The target is a bacterial 4Fe-4S dicluster domain-containing protein.

Target sequence: MPQHIGVDHSLCTGCRECEVVCSLRHFGECNPDRSAIRVLRKESEGLAVPLPLVCQHCDQPACLEACPVEALSRSPETGRLTVDGSVCTGCGSCAEACPAGCLFMDGKDDIILCCDLCRGETWCVTLCHSGCLTLSDGLAETGEVRVQRLADIREAEFQRAVSAASGGK

Starting minibinder sequence: PSLYEEMEEIQDEFIEEQGEKLKKLLEKFINEYDEERKKEILEEWRDIFYGEMTEEMEDFLKKLQ

Predicted starting complex, target first:
């Protein structure tokens, strides 16, 4: 089964190195809006804890089923999700279908970005000085379990931020 | 906009400003075989994010006083 990028959000500092290196590696641009991994910053006022969101490579990906133009498919060589940029219209239906929203609109082209692990390079992991990101072999859990955990963390952090802003509930 | 939104904008501007330096550092890291030299490049990369960028955000916070 494909590897994936493990996320321990308790270690994330919000420095955004991962966004920079991802966009540099894939587009030659130092541009976080062109990254396939994004550190969640503001689902609401007062979100204080950074959360890196990156595709967890589900076995039965809801995003693939949601694409109206069938731009997403599974690579026969790696089992990972791939996006055909020549077909993709940038509508975002795949991101809406993902429980944690781990697919992202490119900041320059009308396409969706999905982590492909850089053919194993994963510079985002190498450069993550906090140790938040790791390269894992995916044998212990399905991608569905991992993405649901990210979705649960995202929801819990949103609720904490709302409680803090309103004085504790 | 929240304080976090304003600080994110400072991060965006800093990252854009440093773009060529960061690109050159990544290229040096990828092409380096000596482990000690690779560590030095990683330290320089780290200093941009944890030194220089952090300092700019702290300076912004001081101006709000």
């Amino acid at each position: 089964m494909p590897q994936h990028i493990g996320v321990d959000h308790s270690l994330c500092t919000g420095c955004r190195e991962c966004e920079v290196v991802c966009s540099l590696r894939h587009f030659g641009e130092c541009n976080p809006d062109r990254s396939a991994i994004r550190v969640l910053r503001k689902e609401s006022e007062g979100l204080a804890v950074p959360l890196p969101l990156v595709c967890q490579h589900c076995d039965q990906p809801a995003c693939l089923e949601a694409c109206p133009v069938e731009a997403l498919s599974r690579s026969p060589e790696t089992g990972r999700l791939t996006v055909d940029g020549s077909v993709c219209t940038g509508c975002g239906s795949c991101a809406e279908a993902c429980p944690a929203g781990c697919l992202f609109m490119d900041g320059k082209d009308d396409i969706i970005l999905c982590c492909d692990l850089c053919r194993g390079e994963t510079w985002c992991v190498t450069l993550c000085h906090s140790g938040c990101l790791t390269l894992s072999d995916g044998l212990a859990e399905t991608g569905e379990v991992r993405v649901q955990r990210l979705a649960d963390i995202r929801e819990a952090e949103f609720q904490r931020a709302v409680s803090a802003a309103s004085g504790g509930k | 906009p929240s304080l976090y939104e304003e600080m994110e904008e400072i991060q965006d501007e800093f990252i854009e400003e440093q773009g060529e330096k960061l690109k050159k550092l990544l290229e040096k890291f990828i092409n380096e075989y000596d482990e000690e030299r690779k560590k030095e490049i990683l330290e320089e990369w780290r200093d941009i994010f944890y030194g220089e960028m952090t300092e700019e955000m702290e300076d912004f916070l001081k101006k709000l006083q």

All structures and binding effects described here are predicted by computation, not measured.

Round 1. The binder's E5 has no steady target contact, R46 hydrogen-bonds to and rests against target H129, and F49 lies on target E17 and V20. How does E5Y+R46L+F49Y look for binding?

Result: Poor; predicted binding deteriorates, and the starting design remains the current lead. Y49 hydrogen-bonds to the target backbone at C15 and E17 but leaves V20, while Y5 and L46 only graze the target. Losing the H129 hydrogen bond and the V20 packing may outweigh the gains, though no mutation is isolated.

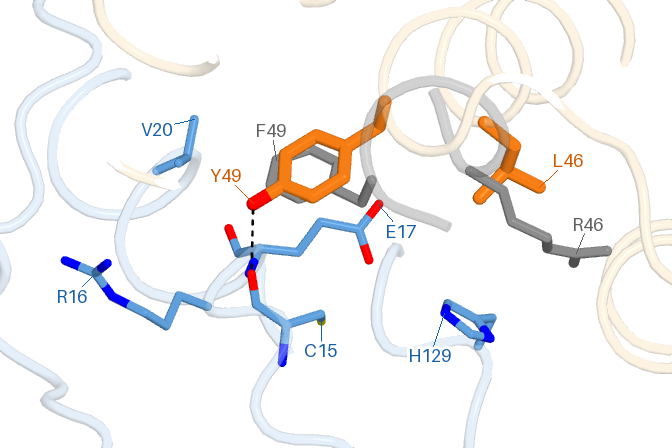
F49Y and R46L near target C15, E17, V20 and H129, with old side chains gray, new ones orange and target residues blue. In every panel, a dashed line is a polar contact in that particular model; some don't hold up in repeat predictions, and the text doesn't count them.

Round 2. L42, in the binder's second helix, touches target L127. Should I worry that L42M might wreck binding?

Result: No, it is predicted to enhance it, and this variant becomes the current lead. M42 keeps L127 and adds target T126. The longer, more flexible side chain probably covers this patch better.

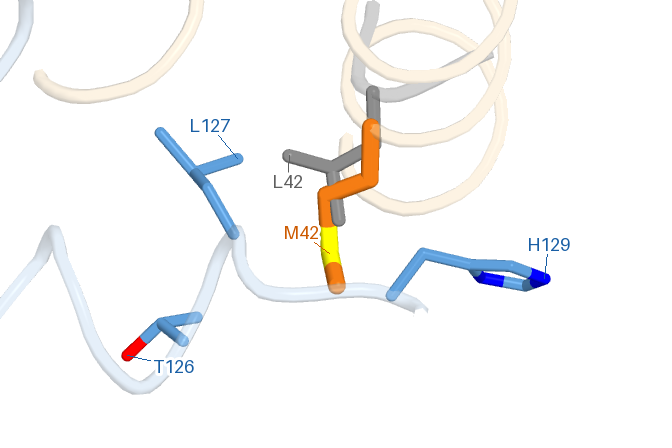
L42M beside target T126, L127 and H129.

Round 3. L26, in the binder's first helix, sits against target L24. Does L26F damage binding?

Result: It doesn't; computed binding is about stable, and the mutation is set aside. The ring reaches target R25, W123 and L127 as well as L24. Binder Y4 and F49 each lose a contact, which may offset that gain.

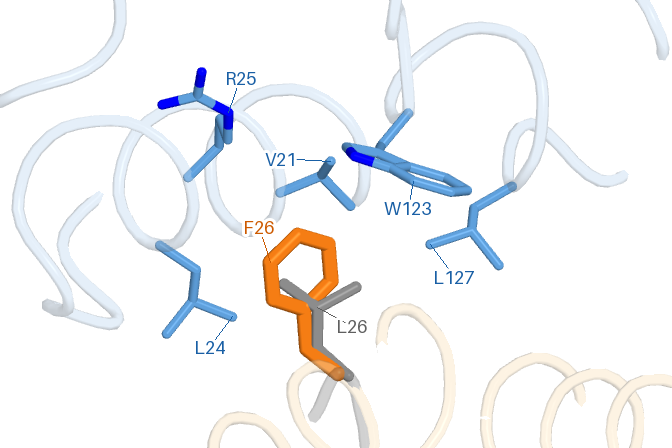
L26F among target V21, L24, R25, W123 and L127.

Round 4. L3, near the binder's N-terminus, has no steady contact with the target. Does L3I leave binding increased, decreased or unchanged?

Result: Essentially unchanged in the prediction, so the current lead stays. I3 also stays clear of the target, as might be expected of so conservative a swap.

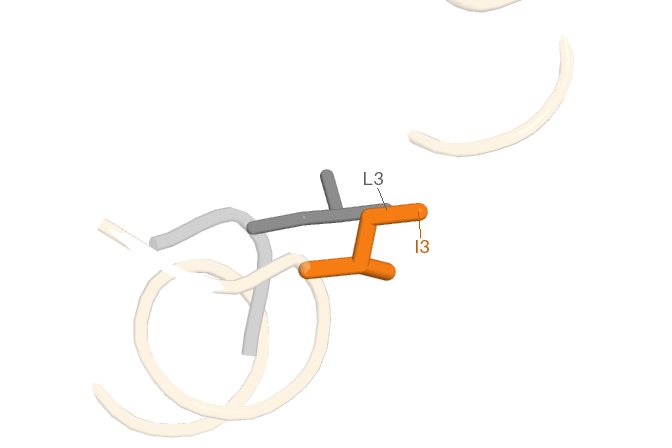
L3I, with no target residue close enough to draw.

Round 5. The binder's F49, in the second helix, now covers target C15, E17 and V20. How does F49M look for binding?

Result: Very poor; predicted binding falls sharply, and the variant is dropped. M49 keeps E17 and V20 but loses C15, and nearby binder W45 loses its hydrogen bond and packing with E17. In this background, the ring may help position its neighbor.

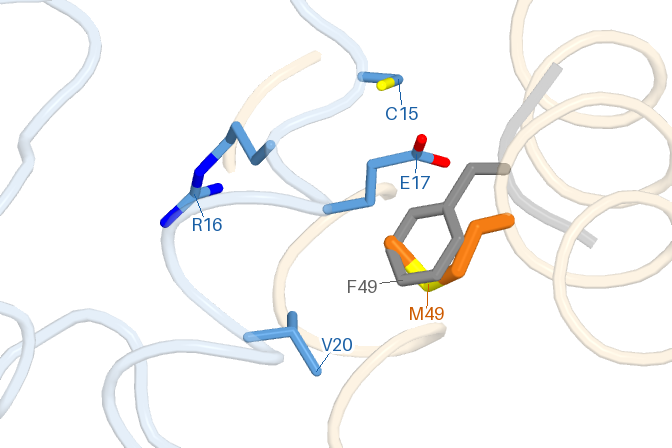
F49M near target C15, R16, E17 and V20.

Round 6. Binder L26 touches target L24, F49 covers target C15, E17 and V20, and G51 has no steady contact. Should I worry that L26F+F49M+G51I might wreck binding?

Result: No, binding is predicted to improve, and all three mutations enter the current lead. F26 lies against target L24, R25 and W123, M49 holds E17 and V20, and I51 makes no steady contact. Since L26F alone is neutral and F49M alone is very unfavorable, the gain points to G51I or to the combination. Replacing glycine could steady the second helix, but the contacts do not settle the matter.

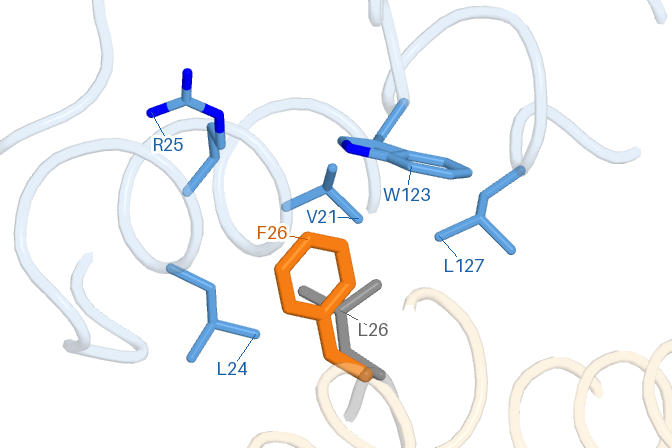
L26F, one of this round's mutations, among target V21, L24, R25, W123 and L127.

Round 7. The binder's R46 rests against H129, in a target loop. Does R46H damage binding?

Result: It doesn't; modelled binding holds about steady, and the current lead keeps R46. Histidine preserves the H129 contact and hydrogen-bonds to the backbone of target L127, suggesting that arginine is not essential here.

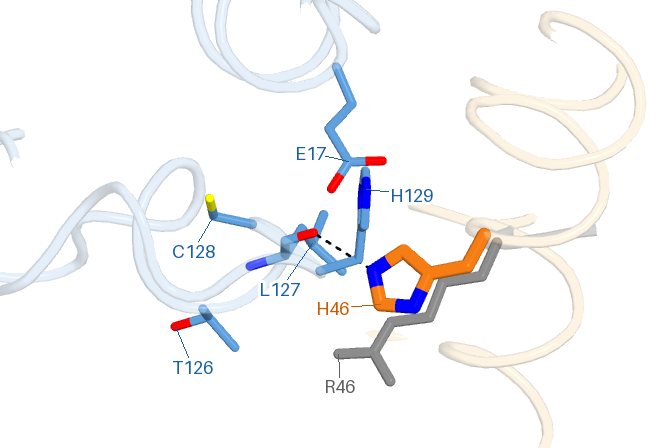
R46H near target E17, T126, L127 and H129.

Round 8. E55, in the binder's second helix, has no steady target contact. Does E55R leave binding increased, decreased or unchanged?

Result: About unchanged, by prediction, and it is not carried forward. R55 makes no steady contact either, which probably explains why reversing the charge matters so little.

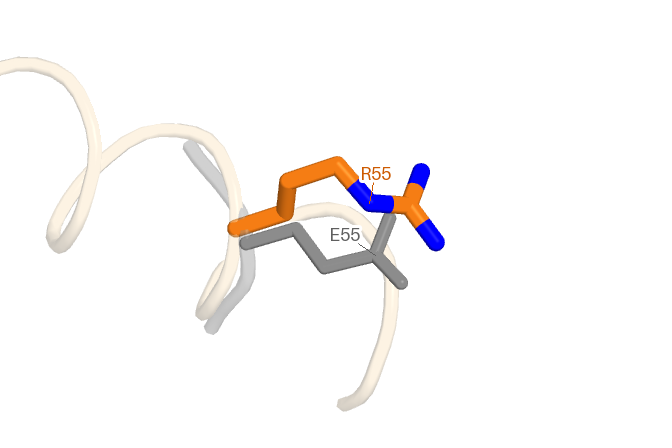
E55R, with no target residue near enough to show.

Round 9. Binder L22 touches target C30, F26 lies against target L24, R25 and W123, and Y50 touches target H129. How does L22E+F26W+Y50K look for binding?

Result: Very poor; predicted binding deteriorates greatly, and the current lead stands. The variant has no reliable modelled placement, so its contacts cannot be read. Putting charges at two packing positions while enlarging a third is a plausible cause, but the blame cannot be divided.

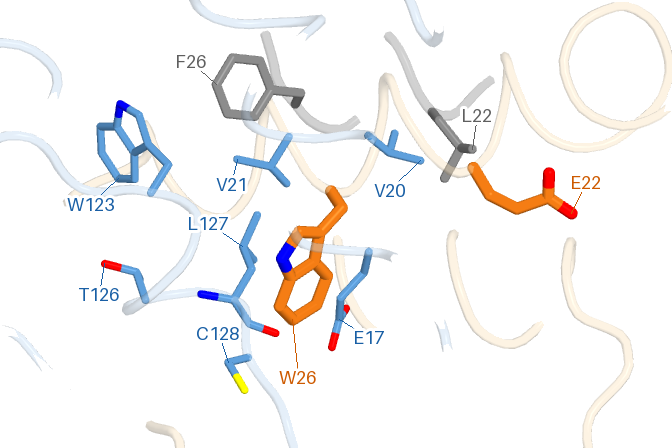
F26W and L22E laid onto the earlier design's pose, near target V20, V21, W123 and L127.

Round 10. Binder E8 has a backbone hydrogen bond with target R16, and R46 touches target H129. Binder W45 hydrogen-bonds to target E17 and covers V20, V21, L24 and L127. Should I worry that E8D+W45N+R46S might wreck binding?

Result: Yes, binding is predicted to worsen greatly, and the variant is discarded. No trustworthy binding arrangement emerges. W45N is the natural suspect, since a small polar side chain cannot cover that hydrophobic patch, but it is not tested alone.

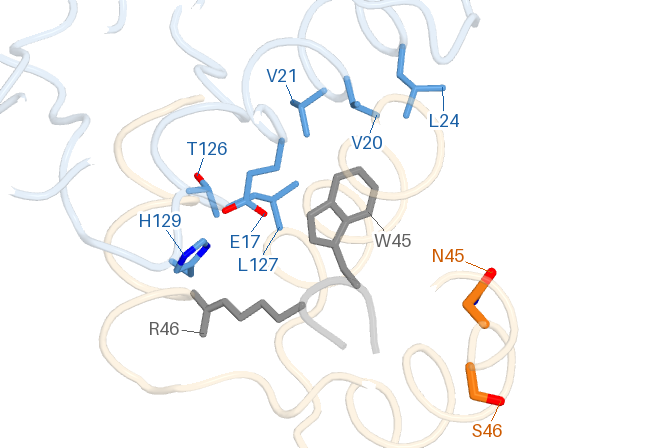
W45N and R46S laid onto the earlier design's pose, near target E17, V20, V21, L24, L127 and H129.

Round 11. Binder L3 grazes target G46, I15 nestles against target V20, C30 and P32, and F26 meets target L24, R25 and W123. Does L3N+I15V+F26W damage binding?

Result: It does; computed binding suffers heavily, so none is kept. N3 has no steady contact, the shorter V15 loses P32, and W26 trades R25 for V21. Binder F29 and W45 also lose contacts, so the bulkier ring may be crowding its neighbors while valine underfills its site.

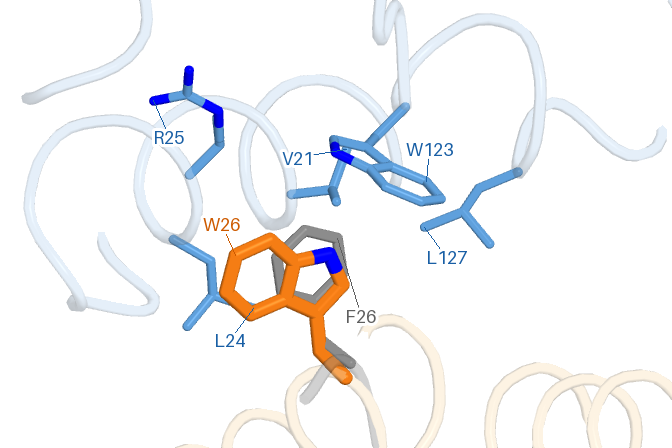
F26W among target V21, L24, R25, W123 and L127.

Round 12. The binder's F14 has no steady target contact, while R46 and Y50 both touch target H129. Does F14N+R46Y+Y50V leave binding increased, decreased or unchanged?

Result: Greatly decreased in the prediction, and the current lead is retained. The complex cannot be modelled with confidence. Both residues facing H129 change at once, and F14 might support the binder's own fold, so the cause remains open.

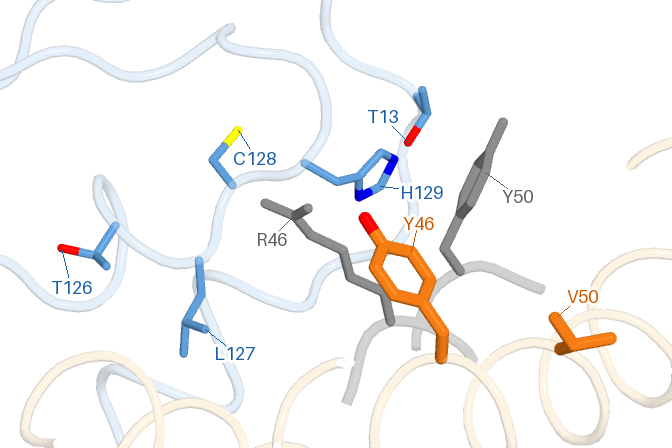
R46Y and Y50V laid onto the earlier design's pose, near target T13, L127 and H129.

Round 13. L22, in the binder's first helix, rests on C30 in a target loop. How does L22W look for binding?

Result: Very poor; predicted binding drops steeply, and L22 stays. W22 touches target V20 as well as C30, but binder I15 loses C30, and binder E8 and Q11 lose their hydrogen bonds with target R16. The large ring probably disturbs how the first helix sits.

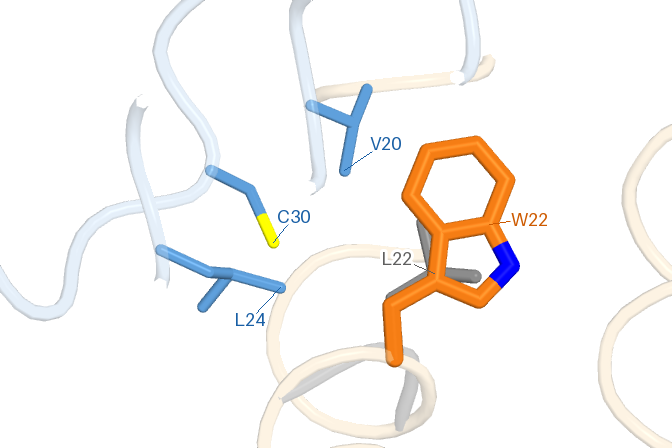
L22W near target V20, L24 and C30.

Round 14. F29, in the binder's first helix, contacts target W123, T126 and L127. Should I worry that F29L might wreck binding?

Result: No, it is expected to enhance it, and F29L joins the current lead. L29 touches only W123, but binder F26 gains target V21, M42 gains T126, and M53 gains C15. A smaller side chain seems to let the rest of the interface settle closer.

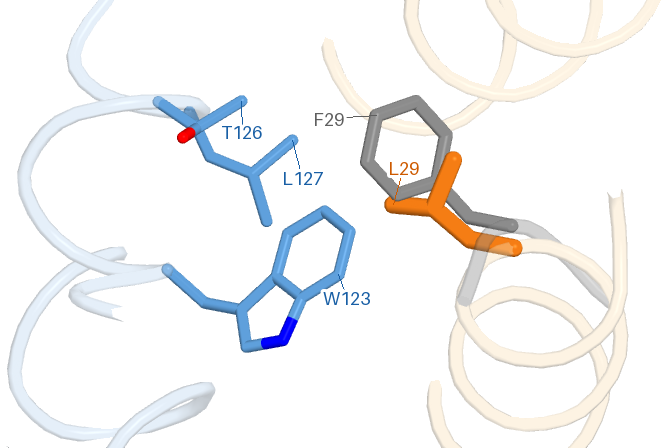
F29L beside target W123, T126 and L127.

Round 15. The binder's Q11 hydrogen-bonds to the backbone of target G14 and to target R16, against which it also packs. Does Q11D damage binding?

Result: It does; predicted binding suffers severely, and Q11 is kept. D11 makes no steady contact, the binder shifts, and its Y4, Y50 and M53 lose contacts. Although its charge might seem to suit R16, aspartate is probably too short, and it lacks glutamine's hydrogen-bond-donating amide.

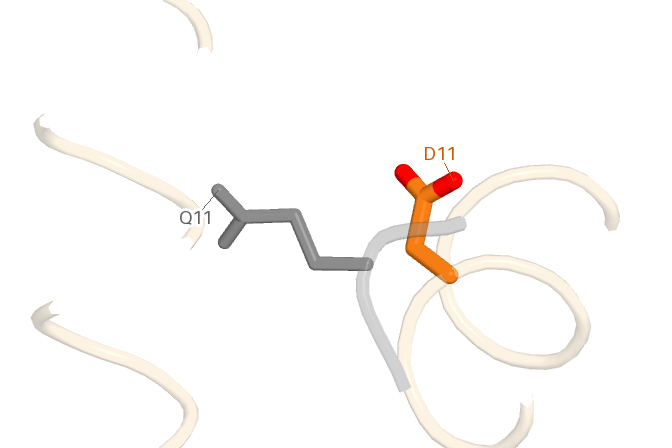
Q11D with the old binder laid onto the new pose, and no target residue close enough to draw.

Round 16. Binder L3 brushes target G46 and L47, K38 has no steady contact, and M49 lies on target E17 and V20. Does L3I+K38R+M49F leave binding increased, decreased or unchanged?

Result: Decreased, by prediction, so the current lead stays. I3 has no steady contact, R38 grazes target W123, and F49 touches the same residues as methionine. Binder K23 loses a hydrogen bond to the backbone of target G28, and Q11 and M57 lose packing. The best residue at 49 may depend on its surroundings, though the accompanying mutations leave this uncertain.

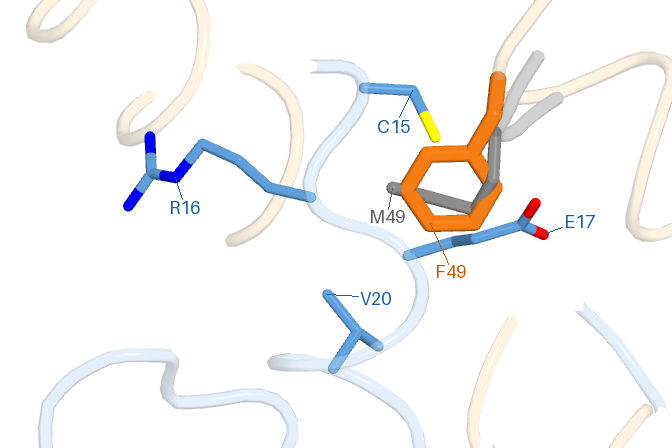
M49F near target C15, R16, E17 and V20.

The best design overall comes from round 14 and carries L26F+F29L+M42 in place of the starting L26, F29 and L42, together with F49M+G51I. It is predicted to bind far better than the start, with a confidently modelled interface.

Final sequence: PSLYEEMEEIQDEFIEEQGEKLKKLFEKLINEYDEERKKEIMEEWRDIMYIEMTEEMEDFLKKLQ

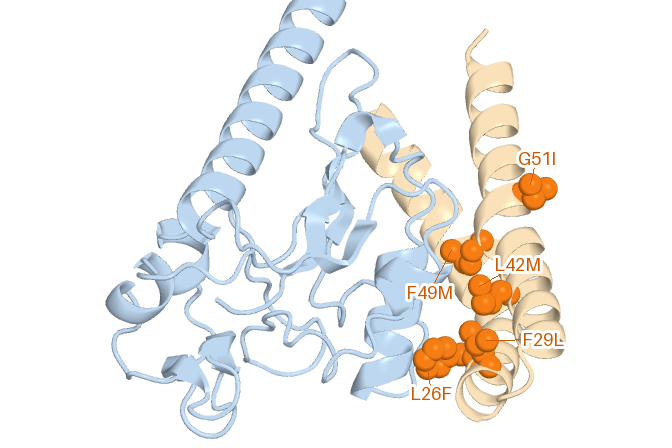
The whole final complex, with the target pale blue, the binder pale orange and side chains that differ from the start as orange spheres.

What does this target want from a binder? The predictions favor well-fitted hydrophobic side chains over the target's V20, V21, L24, W123 and L127. Binder W45 is central there, joined by phenylalanine at 26, methionine at 42 and leucine rather than phenylalanine at 29. Medium-sized aliphatic residues, I15 and L22, suit the target loop around C30. Methionine at 49 is favored only in the company of F26 and I51.

Around this core, the predictions favor glutamine at binder position 11 for hydrogen bonds to target G14 and R16, and arginine or histidine at 46 against target H129. Binder D12 forms a salt bridge with target R16, and Y4 lies along the target loop from R41 to A48, though neither is varied. Binder positions 3 and 55 tolerate the single swaps tried.

The predictions argue against aspartate at 11, tryptophan at 22 and F49M on its own. They also disfavor, less conclusively because the mutations come in groups, tryptophan at 26, shrinking I15 or W45, and replacing Y50 with lysine or valine.